# Binder swaps against CcmA, worked through position by position

The target is the integral membrane protein CcmA from unclassified Nitrosomonadales.

Target sequence: MAFKRRKKFQLDTLIDEDMIIRGNTTLSGGIRVDGKIYGNLTVLGGEDGTLVMGENGIIKGNVIVHTAIIGGKITGNIKCLDYLEVHPNAVIKGDIVYNLIELHAGAKIDSKIRVFTKAEINKEIKISKIK

Starting binder, a 75-residue minibinder: SDEELLAKLSPEIQEMVDDISKIRFIGWTEAELRKMIENLVKKSAKRRGIKLTPEEFDIAVEVIMIRVLKREAAQ

Here is the predicted structure of the unmutated complex.
Amino acid sequence: MAFKRRKKFQLDTLIDEDMIIRGNTTLSGGIRVDGKIYGNLTVLGGEDGTLVMGENGIIKGNVIVHTAIIGGKITGNIKCLDYLEVHPNAVIKGDIVYNLIELHAGAKIDSKIRVFTKAEINKEIKISKIK
Amino acid sequence: SDEELLAKLSPEIQEMVDDISKIRFIGWTEAELRKMIENLVKKSAKRRGIKLTPEEFDIAVEVIMIRVLKREAAQ
Repeated sequence: MAFKRRKKFQLDTLIDEDMIIRGNTTLSGGIRVDGKIYGNLTVLGGEDGTLVMGENGIIKGNVIVHTAIIGGKITGNIKCLDYLEVHPNAVIKGDIVYNLIELHAGAKIDSKIRVFTKAEINKEIKISKIK
Repeated sequence: SDEELLAKLSPEIQEMVDDISKIRFIGWTEAELRKMIENLVKKSAKRRGIKLTPEEFDIAVEVIMIRVLKREAAQ
């Protein structure tokens, strides 16, 4: 049995099903989204910034994270620096840039998809450090 | 072989095929996988500004299918 990294599933923040956020959200650590975010989401704190979306989660905006487990719907571009896992009920519309990706059968991807270039990875790391 | 056919394609097409081949596909039937790979090739080529001939499209999809299926069989 393959083990997932335990830190990738340590969630510090929960957006519950009835919660709606309008505007850009920036945090560190791990976040679970079961509600709705209308705006960009950046989860890069340290090296372990993690997004977990439940099946009812909705994000309309661009997402930048180290690790993402997507069970819900994203409309916008995704930059996932380390690991992206897309579950059967997920719907993604927008561009995906990734390092490692796992697509489960049932996932709906209407996306342009590519791997990060070395220059792009270095640029994203530099931007995250300016804060 | 399919790898020999791929080597005749432009470096841009080869890079696209390599990127898509690295995706781990979990739980797909072969028919479902082919449809998803066809979609990914079409979308990725458009993003890169690559116009694929029908022959180039078929080669790209076939190489990715073989690579992915071989990797799944080795697990």

Every structure and outcome here was computed from models and their interface scores; nothing was measured at the bench.

## Helix 2, helix 3 and the edge strand

The first design put asparagine in place of Ile20, serine in place of Met36 and valine in place of Ser44. In the parent (the best design so far, here the start), all three binder residues made only light contact: Ile20 with the target's Tyr98, Met36 with Ala107 and Ile109, Ser44 with Ile113. So here's the deal with this triple variant: it was predicted to bind the target far worse, so the parent stayed. The model could not place it reliably on the target, so there are no new contacts to read. Swapping two greasy side chains for polar ones may have hurt, but the three effects can't be separated.

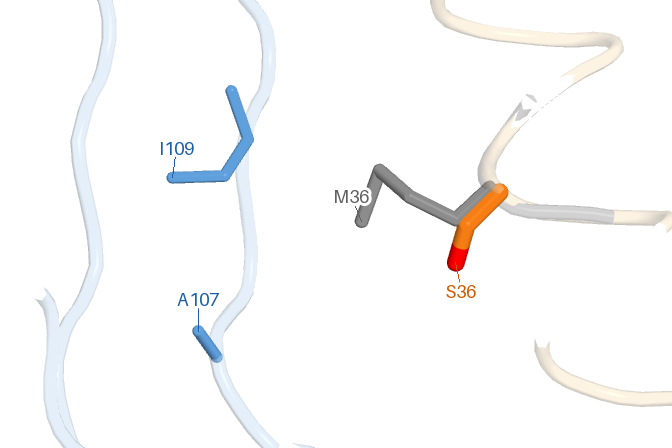
Serine in place of Met36, laid onto the earlier design's pose, near the target's Ala107 and Ile109 (old side chain gray, new one orange, target residues blue). Dashes in these pictures mark polar contacts in a single prediction; the discussion ignores those that don't recur across predictions.

The next design had leucine in place of Ile20, alanine in place of Arg24 and methionine in place of Phe25. Arg24 did a lot in the parent: backbone hydrogen bonds with the target's Ile101 and Leu103, plus packing and a salt bridge with Glu102. Phe25 packed on Leu103, and Ile20 grazed Tyr98. Given these swaps, the model would expect binding that is much diminished, and the parent was kept. Again no trustworthy pose came out. Alanine can't form a salt bridge, which probably contributed.

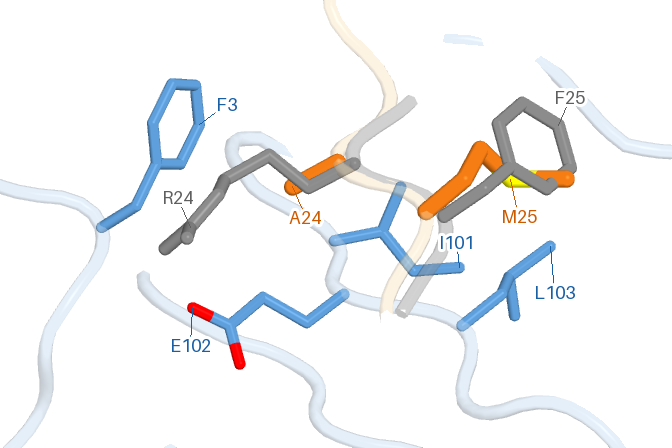
Alanine in place of Arg24 and methionine in place of Phe25, with the target's Phe3, Ile101, Glu102 and Leu103.

Then came glycine in place of Asp19, arginine in place of Ile26 and threonine in place of Ser44. Asp19 made a backbone hydrogen bond to the target's Tyr98 and packed on Val115. Ile26 packed on Glu102 and His104 and hydrogen-bonded through its backbone with Leu103 and Ala105. Predicted binding after the three swaps was worse than that of the parent, which carried on unchanged. Gly19 lost the Val115 packing, while Thr44 gained a hydrogen bond to the backbone of Ile113. Arg26 formed a salt bridge with Glu102, but the binder's own Arg24 lost its one there. Perhaps two arginines were competing for one acid.

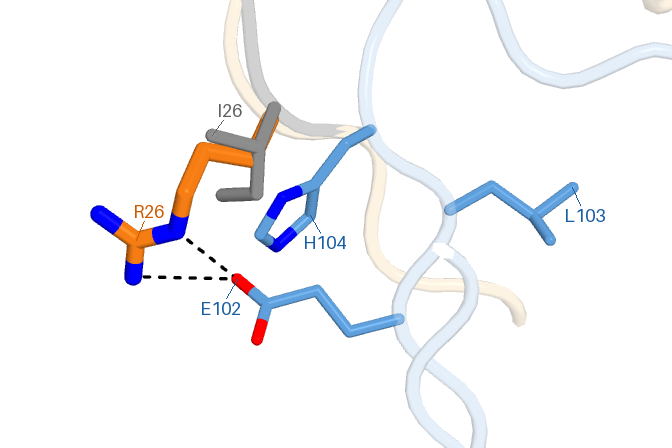
Arginine in place of Ile26, with the target's Glu102, Leu103 and His104.

## The loop before the strand, and the arginines of helix 3

This design carried phenylalanine in place of Ile23, methionine in place of Asn39 and aspartate in place of Arg47. Ile23 sat against the target's Ile101 and Leu103, and Asn39 hydrogen-bonded to the backbone of Ile109. Arg47 had a salt bridge with Asp95 and packed on Lys112 and Arg114, the latter a like charge close by. Checked in silico, it looks like a binder downgrade, and the parent stayed. Phe23 spread over Tyr98, Ile101, Leu103 and Ile113, yet the binder's Leu40 lost its packing on Ile113. The salt bridge and the Asn39 hydrogen bond went too, so extra aromatic contact probably didn't cover the losses.

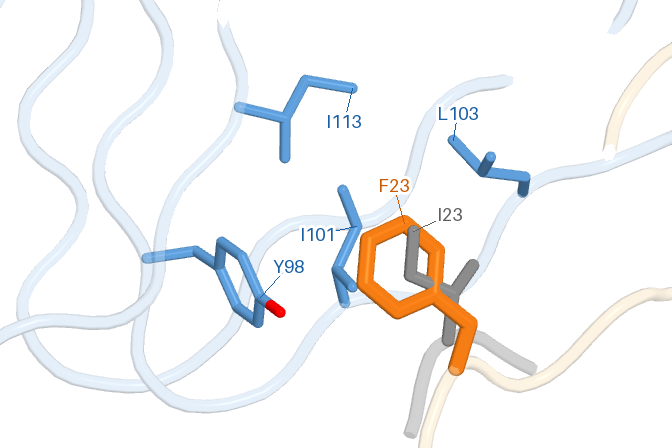
Phenylalanine in place of Ile23, with the target's Tyr98, Ile101, Leu103 and Ile113.

Next up were leucine in place of Met36 and glutamate in place of Arg48. Met36 still only brushed Ala107 and Ile109, and Arg48 had slight contact with the target's Ile113 and Arg114. So here's the deal with this pair: it was predicted to bind the target about the same, and the parent was not replaced. Glu48 picked up packing and a salt bridge with Lys112, a sensible match of opposite charges. Meanwhile the binder's Trp28 lost its packing on Leu103, which may have offset the gain.

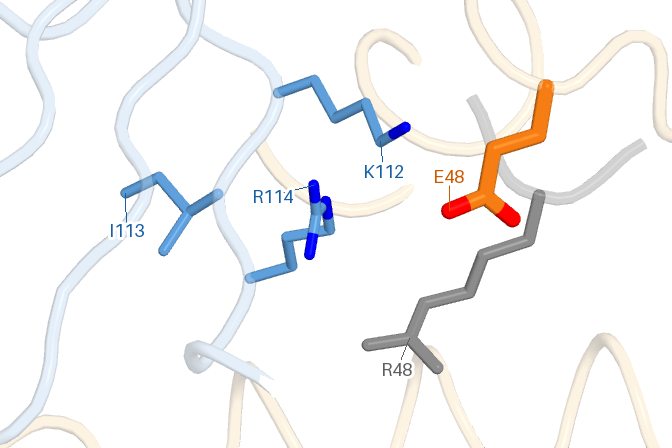
Glutamate in place of Arg48, with the target's Lys112, Ile113 and Arg114.

The following design had isoleucine in place of Asp19 and phenylalanine in place of Arg24. As before, Asp19 offered its backbone hydrogen bond to Tyr98 and its packing on Val115, and Arg24 its salt bridge with Glu102 between two backbone hydrogen-bonding partners. Given both swaps, the model would expect binding that is far weaker, so the parent held. Phe24 kept the backbone hydrogen bonds and packed on Leu100 and Glu102, and Ile19 still packed on Val115. What disappeared was the salt bridge and the Tyr98 hydrogen bond. An uncharged ring can't answer the charge on Glu102, a likely part of the problem.

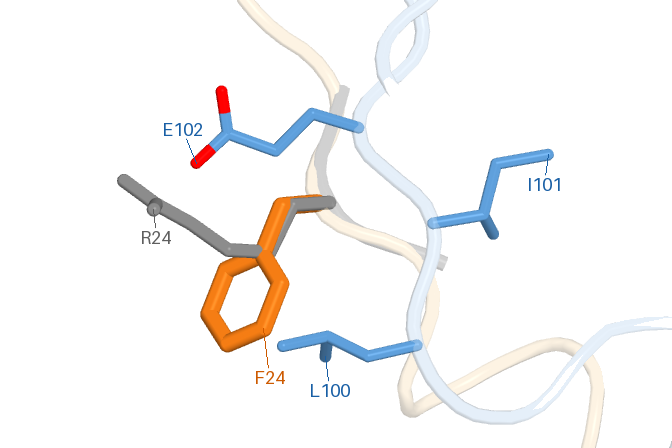
Phenylalanine in place of Arg24, with the target's Leu100, Ile101 and Glu102.

## Position 19, the loop after the strand, and helix 3

Here tryptophan stood in place of Asp19, phenylalanine in place of Trp28 and glycine in place of Arg47. Asp19 and Arg47 had the contacts already described. Trp28 packed on the target's Leu103, His104 and Ala105 and hydrogen-bonded to the backbone of Leu103. Predicted binding after these swaps was better than that of the parent, and this design became the new parent. Trp19 kept the backbone hydrogen bond to Tyr98 and packed on Arg114 as well as Val115. Phe28 held the same packing without the hydrogen bond, and Gly47 only grazed Lys112. The larger surface of Trp19 is a plausible contributor, as is removing a positive charge from beside Arg114, but nothing here isolates either.

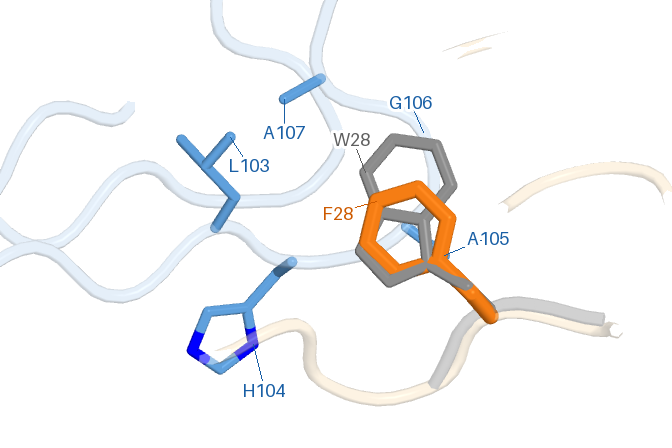
Phenylalanine in place of Trp28, with the target's Leu103, His104, Ala105, Gly106 and Ala107.

On that new parent, leucine went in place of Met36 and tryptophan in place of Ser44. Met36 made its usual light contact with Ala107 and Ile109. Ser44 now packed on Lys112 and hydrogen-bonded to the backbone of Ile113. Checked in silico, the pair looks like a binder downgrade, and the parent stayed put. Trp44 found no lasting contact with the target. The binder's Trp19 gained packing on Ile113 but lost its hydrogen bond to Tyr98, and Asn39 lost its hydrogen bond to Ile109. Tryptophan was probably too bulky for a spot that held a serine.

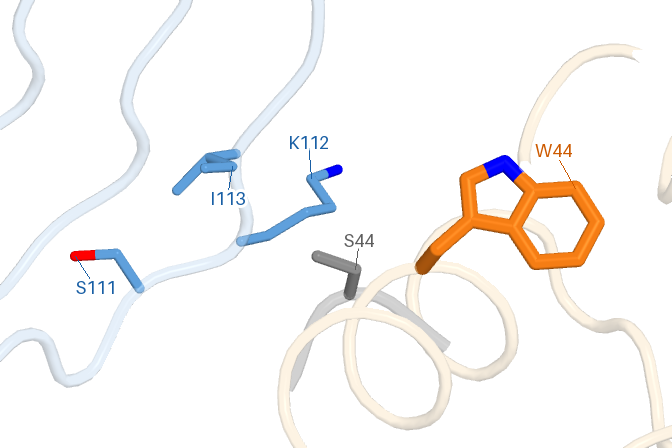
Tryptophan in place of Ser44, with the target's Ser111, Lys112 and Ile113.

Another design took leucine in place of Ile23, methionine in place of Arg24 and serine in place of Ile26. Ile23 packed on Ile101, Leu103 and Ile113. Arg24 and Ile26 were both paired with the target's strand through their backbones, with Arg24 also bridging to Glu102. So here's the deal with this variant: it was predicted to bind far worse, and the parent was unchanged. No dependable pose was found, so the contacts can't say why. Losing the charge at 24 and the greasy side chain at 26 are both fair suspects.

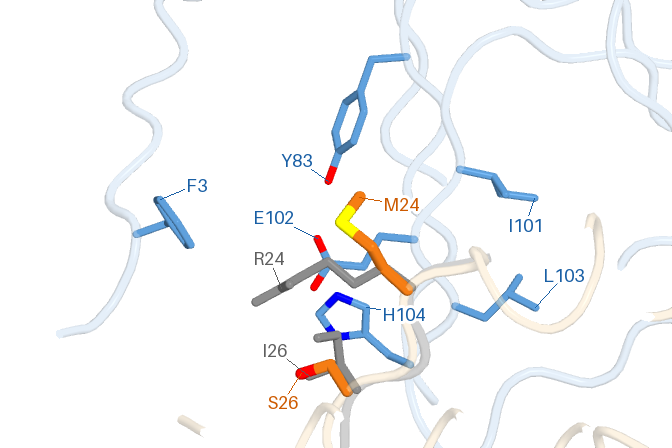
Serine in place of Ile26 and methionine in place of Arg24, with the target's Phe3, Tyr83, Ile101, Glu102, Leu103 and His104.

## The far end of helix 3

This one had methionine in place of Phe25 and tyrosine in place of Arg48. Phe25 packed on the target's Leu103, while Arg48 barely met Lys112 and Arg114. Given the two swaps, the model would expect binding that is improved, and the design took over as parent. Met25 still packed on Leu103, and Tyr48 packed on Thr117. The whole pose moved, and Trp19 now packed on Asn99 and hydrogen-bonded to both its side chain and its backbone, giving up Tyr98 and Arg114. Trading an arginine near two positive target residues for a neutral ring may have helped.

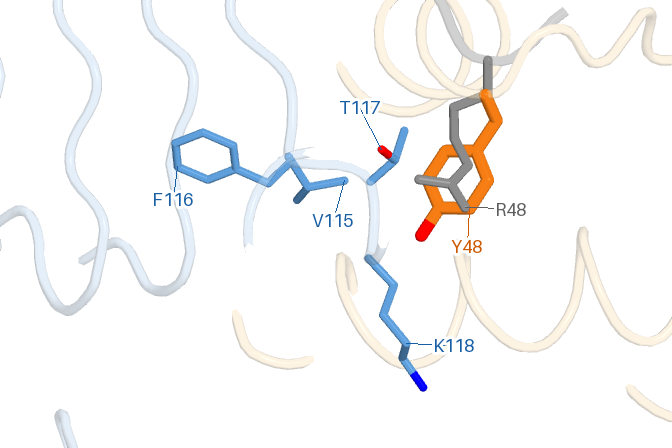
Tyrosine in place of Arg48, with the old binder laid onto the new pose, near the target's Val115, Phe116, Thr117 and Lys118.

Next, arginine replaced Glu15, phenylalanine replaced Ser44 and histidine replaced Tyr48. Glu15 lightly touched the target's Lys118, Ser44 hydrogen-bonded to the backbone of Val115, and Tyr48 packed on Thr117. Predicted binding after the three swaps was worse than that of the parent, which was kept. Arg15 lost touch with the target, as expected for a positive charge facing a lysine. Phe44 packed on Tyr98 and Ile113, and His48 on Arg114. The pose shifted again, and Trp19 lost everything it had with Asn99.

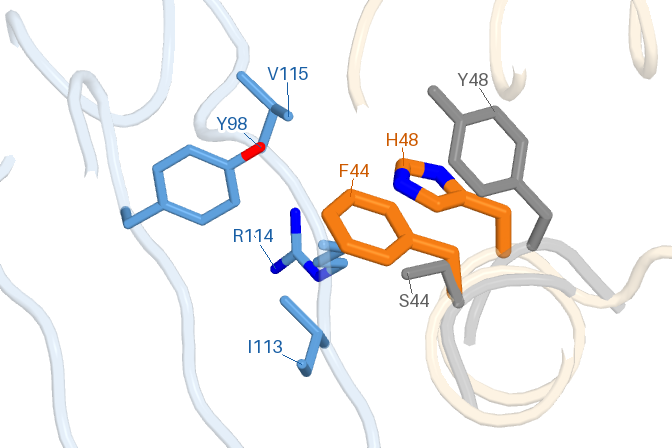
Histidine in place of Tyr48 and phenylalanine in place of Ser44, with the old binder laid onto the new pose, near the target's Tyr98, Ile113, Arg114 and Val115.

Then phenylalanine went in place of Lys43 and arginine in place of Tyr48. Lys43 packed on the target's Lys112, and Tyr48 on Thr117. Checked in silico, it looks like a heavy binder downgrade, so the parent remained. Phe43 packed on Asp110 and Ser111, a polar patch that offers a greasy ring little. Arg48 had no stable partner, and Trp19 again lost Asn99 as the pose shifted.

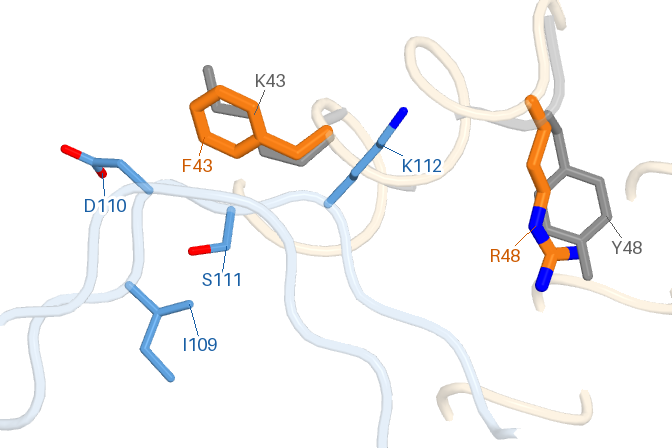
Phenylalanine in place of Lys43 and arginine in place of Tyr48, with the old binder laid onto the new pose, near the target's Ile109, Asp110, Ser111 and Lys112.

## Back to the loop and the edge strand

Aspartate in place of Glu15, histidine in place of Ile23 and methionine in place of Ile26 came together next. Glu15 skimmed Lys118, Ile23 packed on the target's Ile101, and Ile26 held its place against Glu102 and His104 with backbone hydrogen bonds to Leu103 and Ala105. So here's the deal with this trio: it was predicted to bind the target far worse, leaving the parent in place. The pose was too uncertain to interpret, and the contacts don't explain which swap mattered.

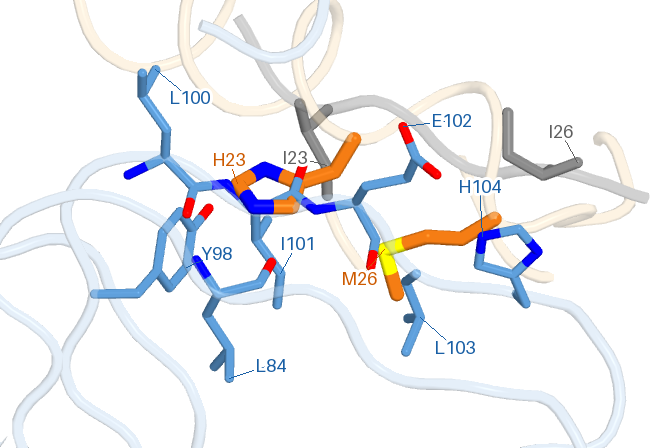
Methionine in place of Ile26 and histidine in place of Ile23, laid onto the earlier design's pose, near the target's Leu84, Tyr98, Leu100, Ile101, Glu102, Leu103 and His104.

The next design had glycine in place of Ile23, phenylalanine in place of Met25 (the original residue again) and glutamine in place of Lys43. Ile23 packed on Ile101, Met25 on Leu103 and Lys43 on Lys112. Given these swaps, the model would expect binding that is improved, and this became the parent. Phe25 now packed on Ile101 as well as Leu103, while Gly23 made only faint contact and the binder's Lys22 lost Leu100. Gln43 still packed on Lys112, now without putting like charges together, which may be part of the gain.

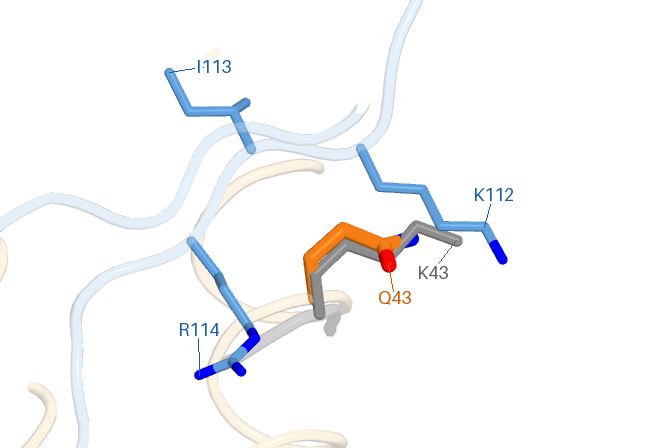
Glutamine in place of Lys43, with the target's Lys112, Ile113 and Arg114.

After that, tyrosine stood in place of Arg24, serine in place of Phe25 and tryptophan in place of Asn39. Arg24 had its Glu102 salt bridge, Phe25 its packing on Ile101 and Leu103, and Asn39 a slight touch on Ser111 and Ile113. Predicted binding after the swaps was far worse than that of the parent, which stayed. Tyr24 kept the backbone hydrogen bonds and packed on Lys4 and Glu102, and Trp39 packed on Ile113. But the salt bridge was gone, and small, polar Ser25 hardly reached Leu103, so lost charge pairing and greasy contact are the likely costs.

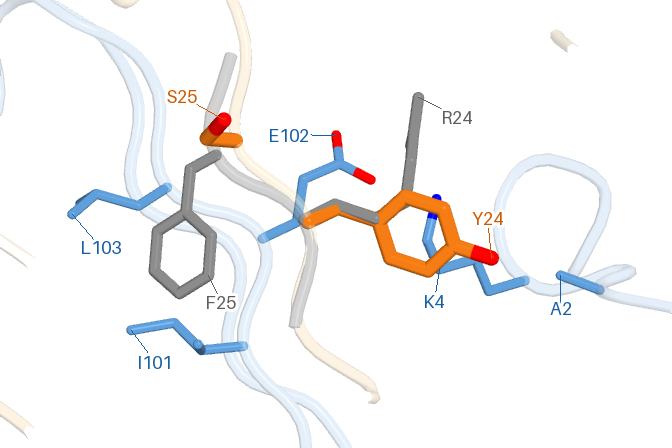
Tyrosine in place of Arg24 and serine in place of Phe25, with the target's Ala2, Lys4, Ile101, Glu102 and Leu103.

## Position 28 and the middle of helix 3

This design swapped in valine for Ile26 and arginine for Phe28. Ile26 had its familiar strand contacts, and Phe28 packed on the target's Leu103, His104 and Ala105. Checked in silico, it looks like a severe binder downgrade, and the parent was retained. Val26 kept every listed contact of Ile26. Arg28 kept none of Phe28's, and Trp19 lost Asn99 as the pose shifted. Losing the aromatic ring at 28 is the likelier culprit, though the two weren't tested apart.

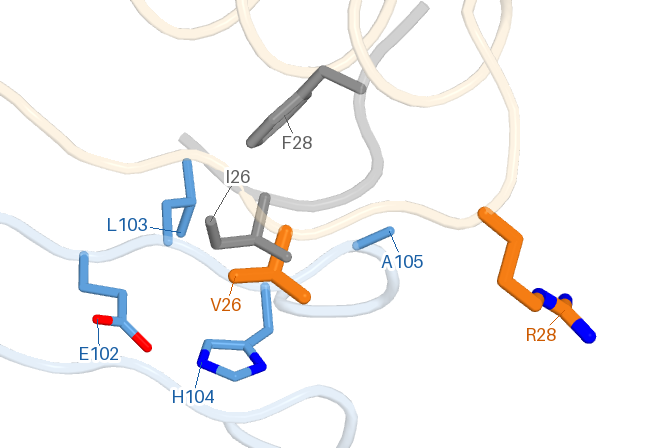
Valine in place of Ile26 and arginine in place of Phe28, with the target's Glu102, Leu103, His104 and Ala105.

Phenylalanine in place of Leu40 and leucine in place of Gln43 followed. Leu40 packed on the target's Tyr98 and Ile113, and Gln43 on Lys112. So here's the deal with this double variant: it was predicted to bind the target worse, and the parent stayed. Phe40 kept Ile113 but lost Tyr98. Leu43 packed on both Lys112 and Ile113, so contact there actually grew; a greasy side chain beside a charged lysine may simply be a poorer match.

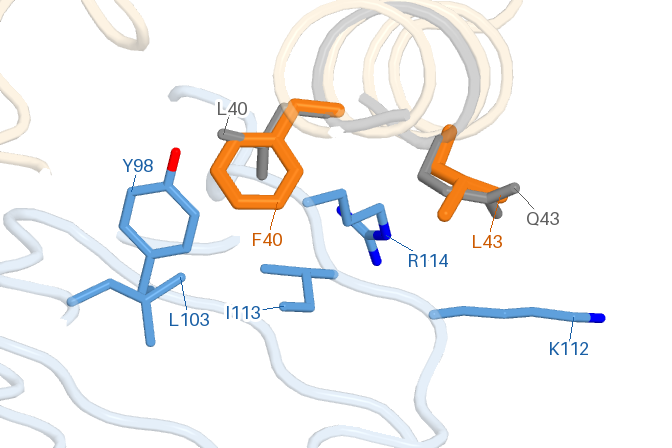
Leucine in place of Gln43 and phenylalanine in place of Leu40, with the target's Tyr98, Leu103, Lys112, Ile113 and Arg114.

The last design combined glycine in place of Phe28, tyrosine in place of Leu40 and isoleucine in place of Gly47. Phe28 and Leu40 had the packing just described, and Gly47 barely met Arg114 and Thr117. Given all three, the model would expect binding that is drastically diminished, so the parent stood. No reliable pose emerged. Glycine has no side chain to replace the ring at 28, which probably hurt, but the other two can't be cleared.

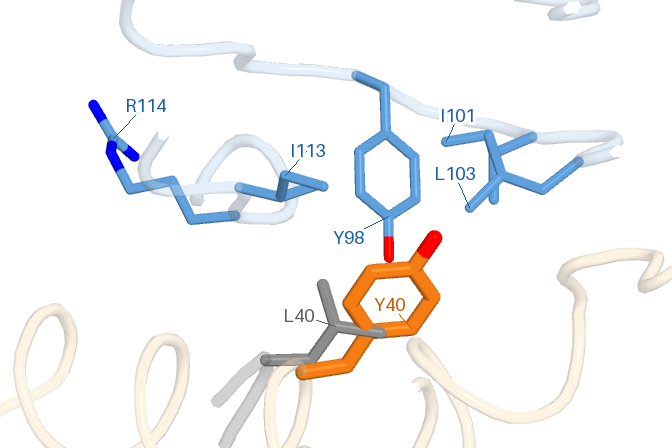
Tyrosine in place of Leu40, with the target's Tyr98, Ile101, Leu103, Ile113 and Arg114.

## The finished complex

The overall best was the design with Gly23, Phe25 and Gln43, predicted to bind far better than the start. It differs from the start by Trp19, Gly23, Phe28, Gln43, Gly47 and Tyr48.

Final binder sequence: SDEELLAKLSPEIQEMVDWISKGRFIGFTEAELRKMIENLVKQSAKGYGIKLTPEEFDIAVEVIMIRVLKREAAQ

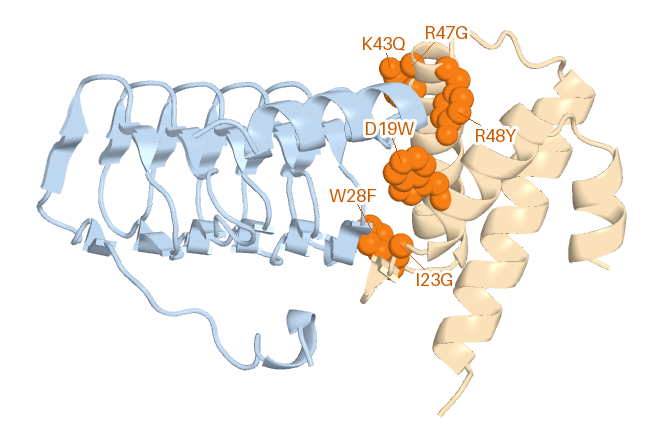
The whole final complex, with the target pale blue, the binder pale orange and the side chains that differ from the start shown as orange spheres.

## What this target wants from a binder

The predictions favor a binder strand that pairs with the target's 101 to 105 stretch. Arg24 looks worth keeping for its salt bridge with Glu102: designs with alanine, phenylalanine, methionine or tyrosine there all fell far behind, though always alongside other swaps. Ile26 is best left alone too, since arginine, serine, methionine and valine all appeared in losing designs. Position 25 wants a greasy side chain to cover Leu103; phenylalanine and methionine both featured in winning designs, serine in a losing one. Position 28 favors an aromatic ring against Leu103, His104 and Ala105, not arginine or glycine.

On the helices, Trp19 is a broad anchor, in the final model reaching from Asn99 to Ile121. Leu40 suits the greasy pocket of Tyr98 and Ile113 better than the larger rings did. Ser44, small and able to hydrogen-bond to the target's backbone, outlasted valine, threonine, tryptophan and phenylalanine. Near Lys112 and Arg114, the predictions favor neutral residues: Gln43, Gly47 and Tyr48. Extra positive charge is best avoided there, and so are greasy swaps at 43. Gly23 sits in the best design, but its own share of the gain is unknown. Since every design changed at least two residues, treat each of these as a strong hint, not a settled rule.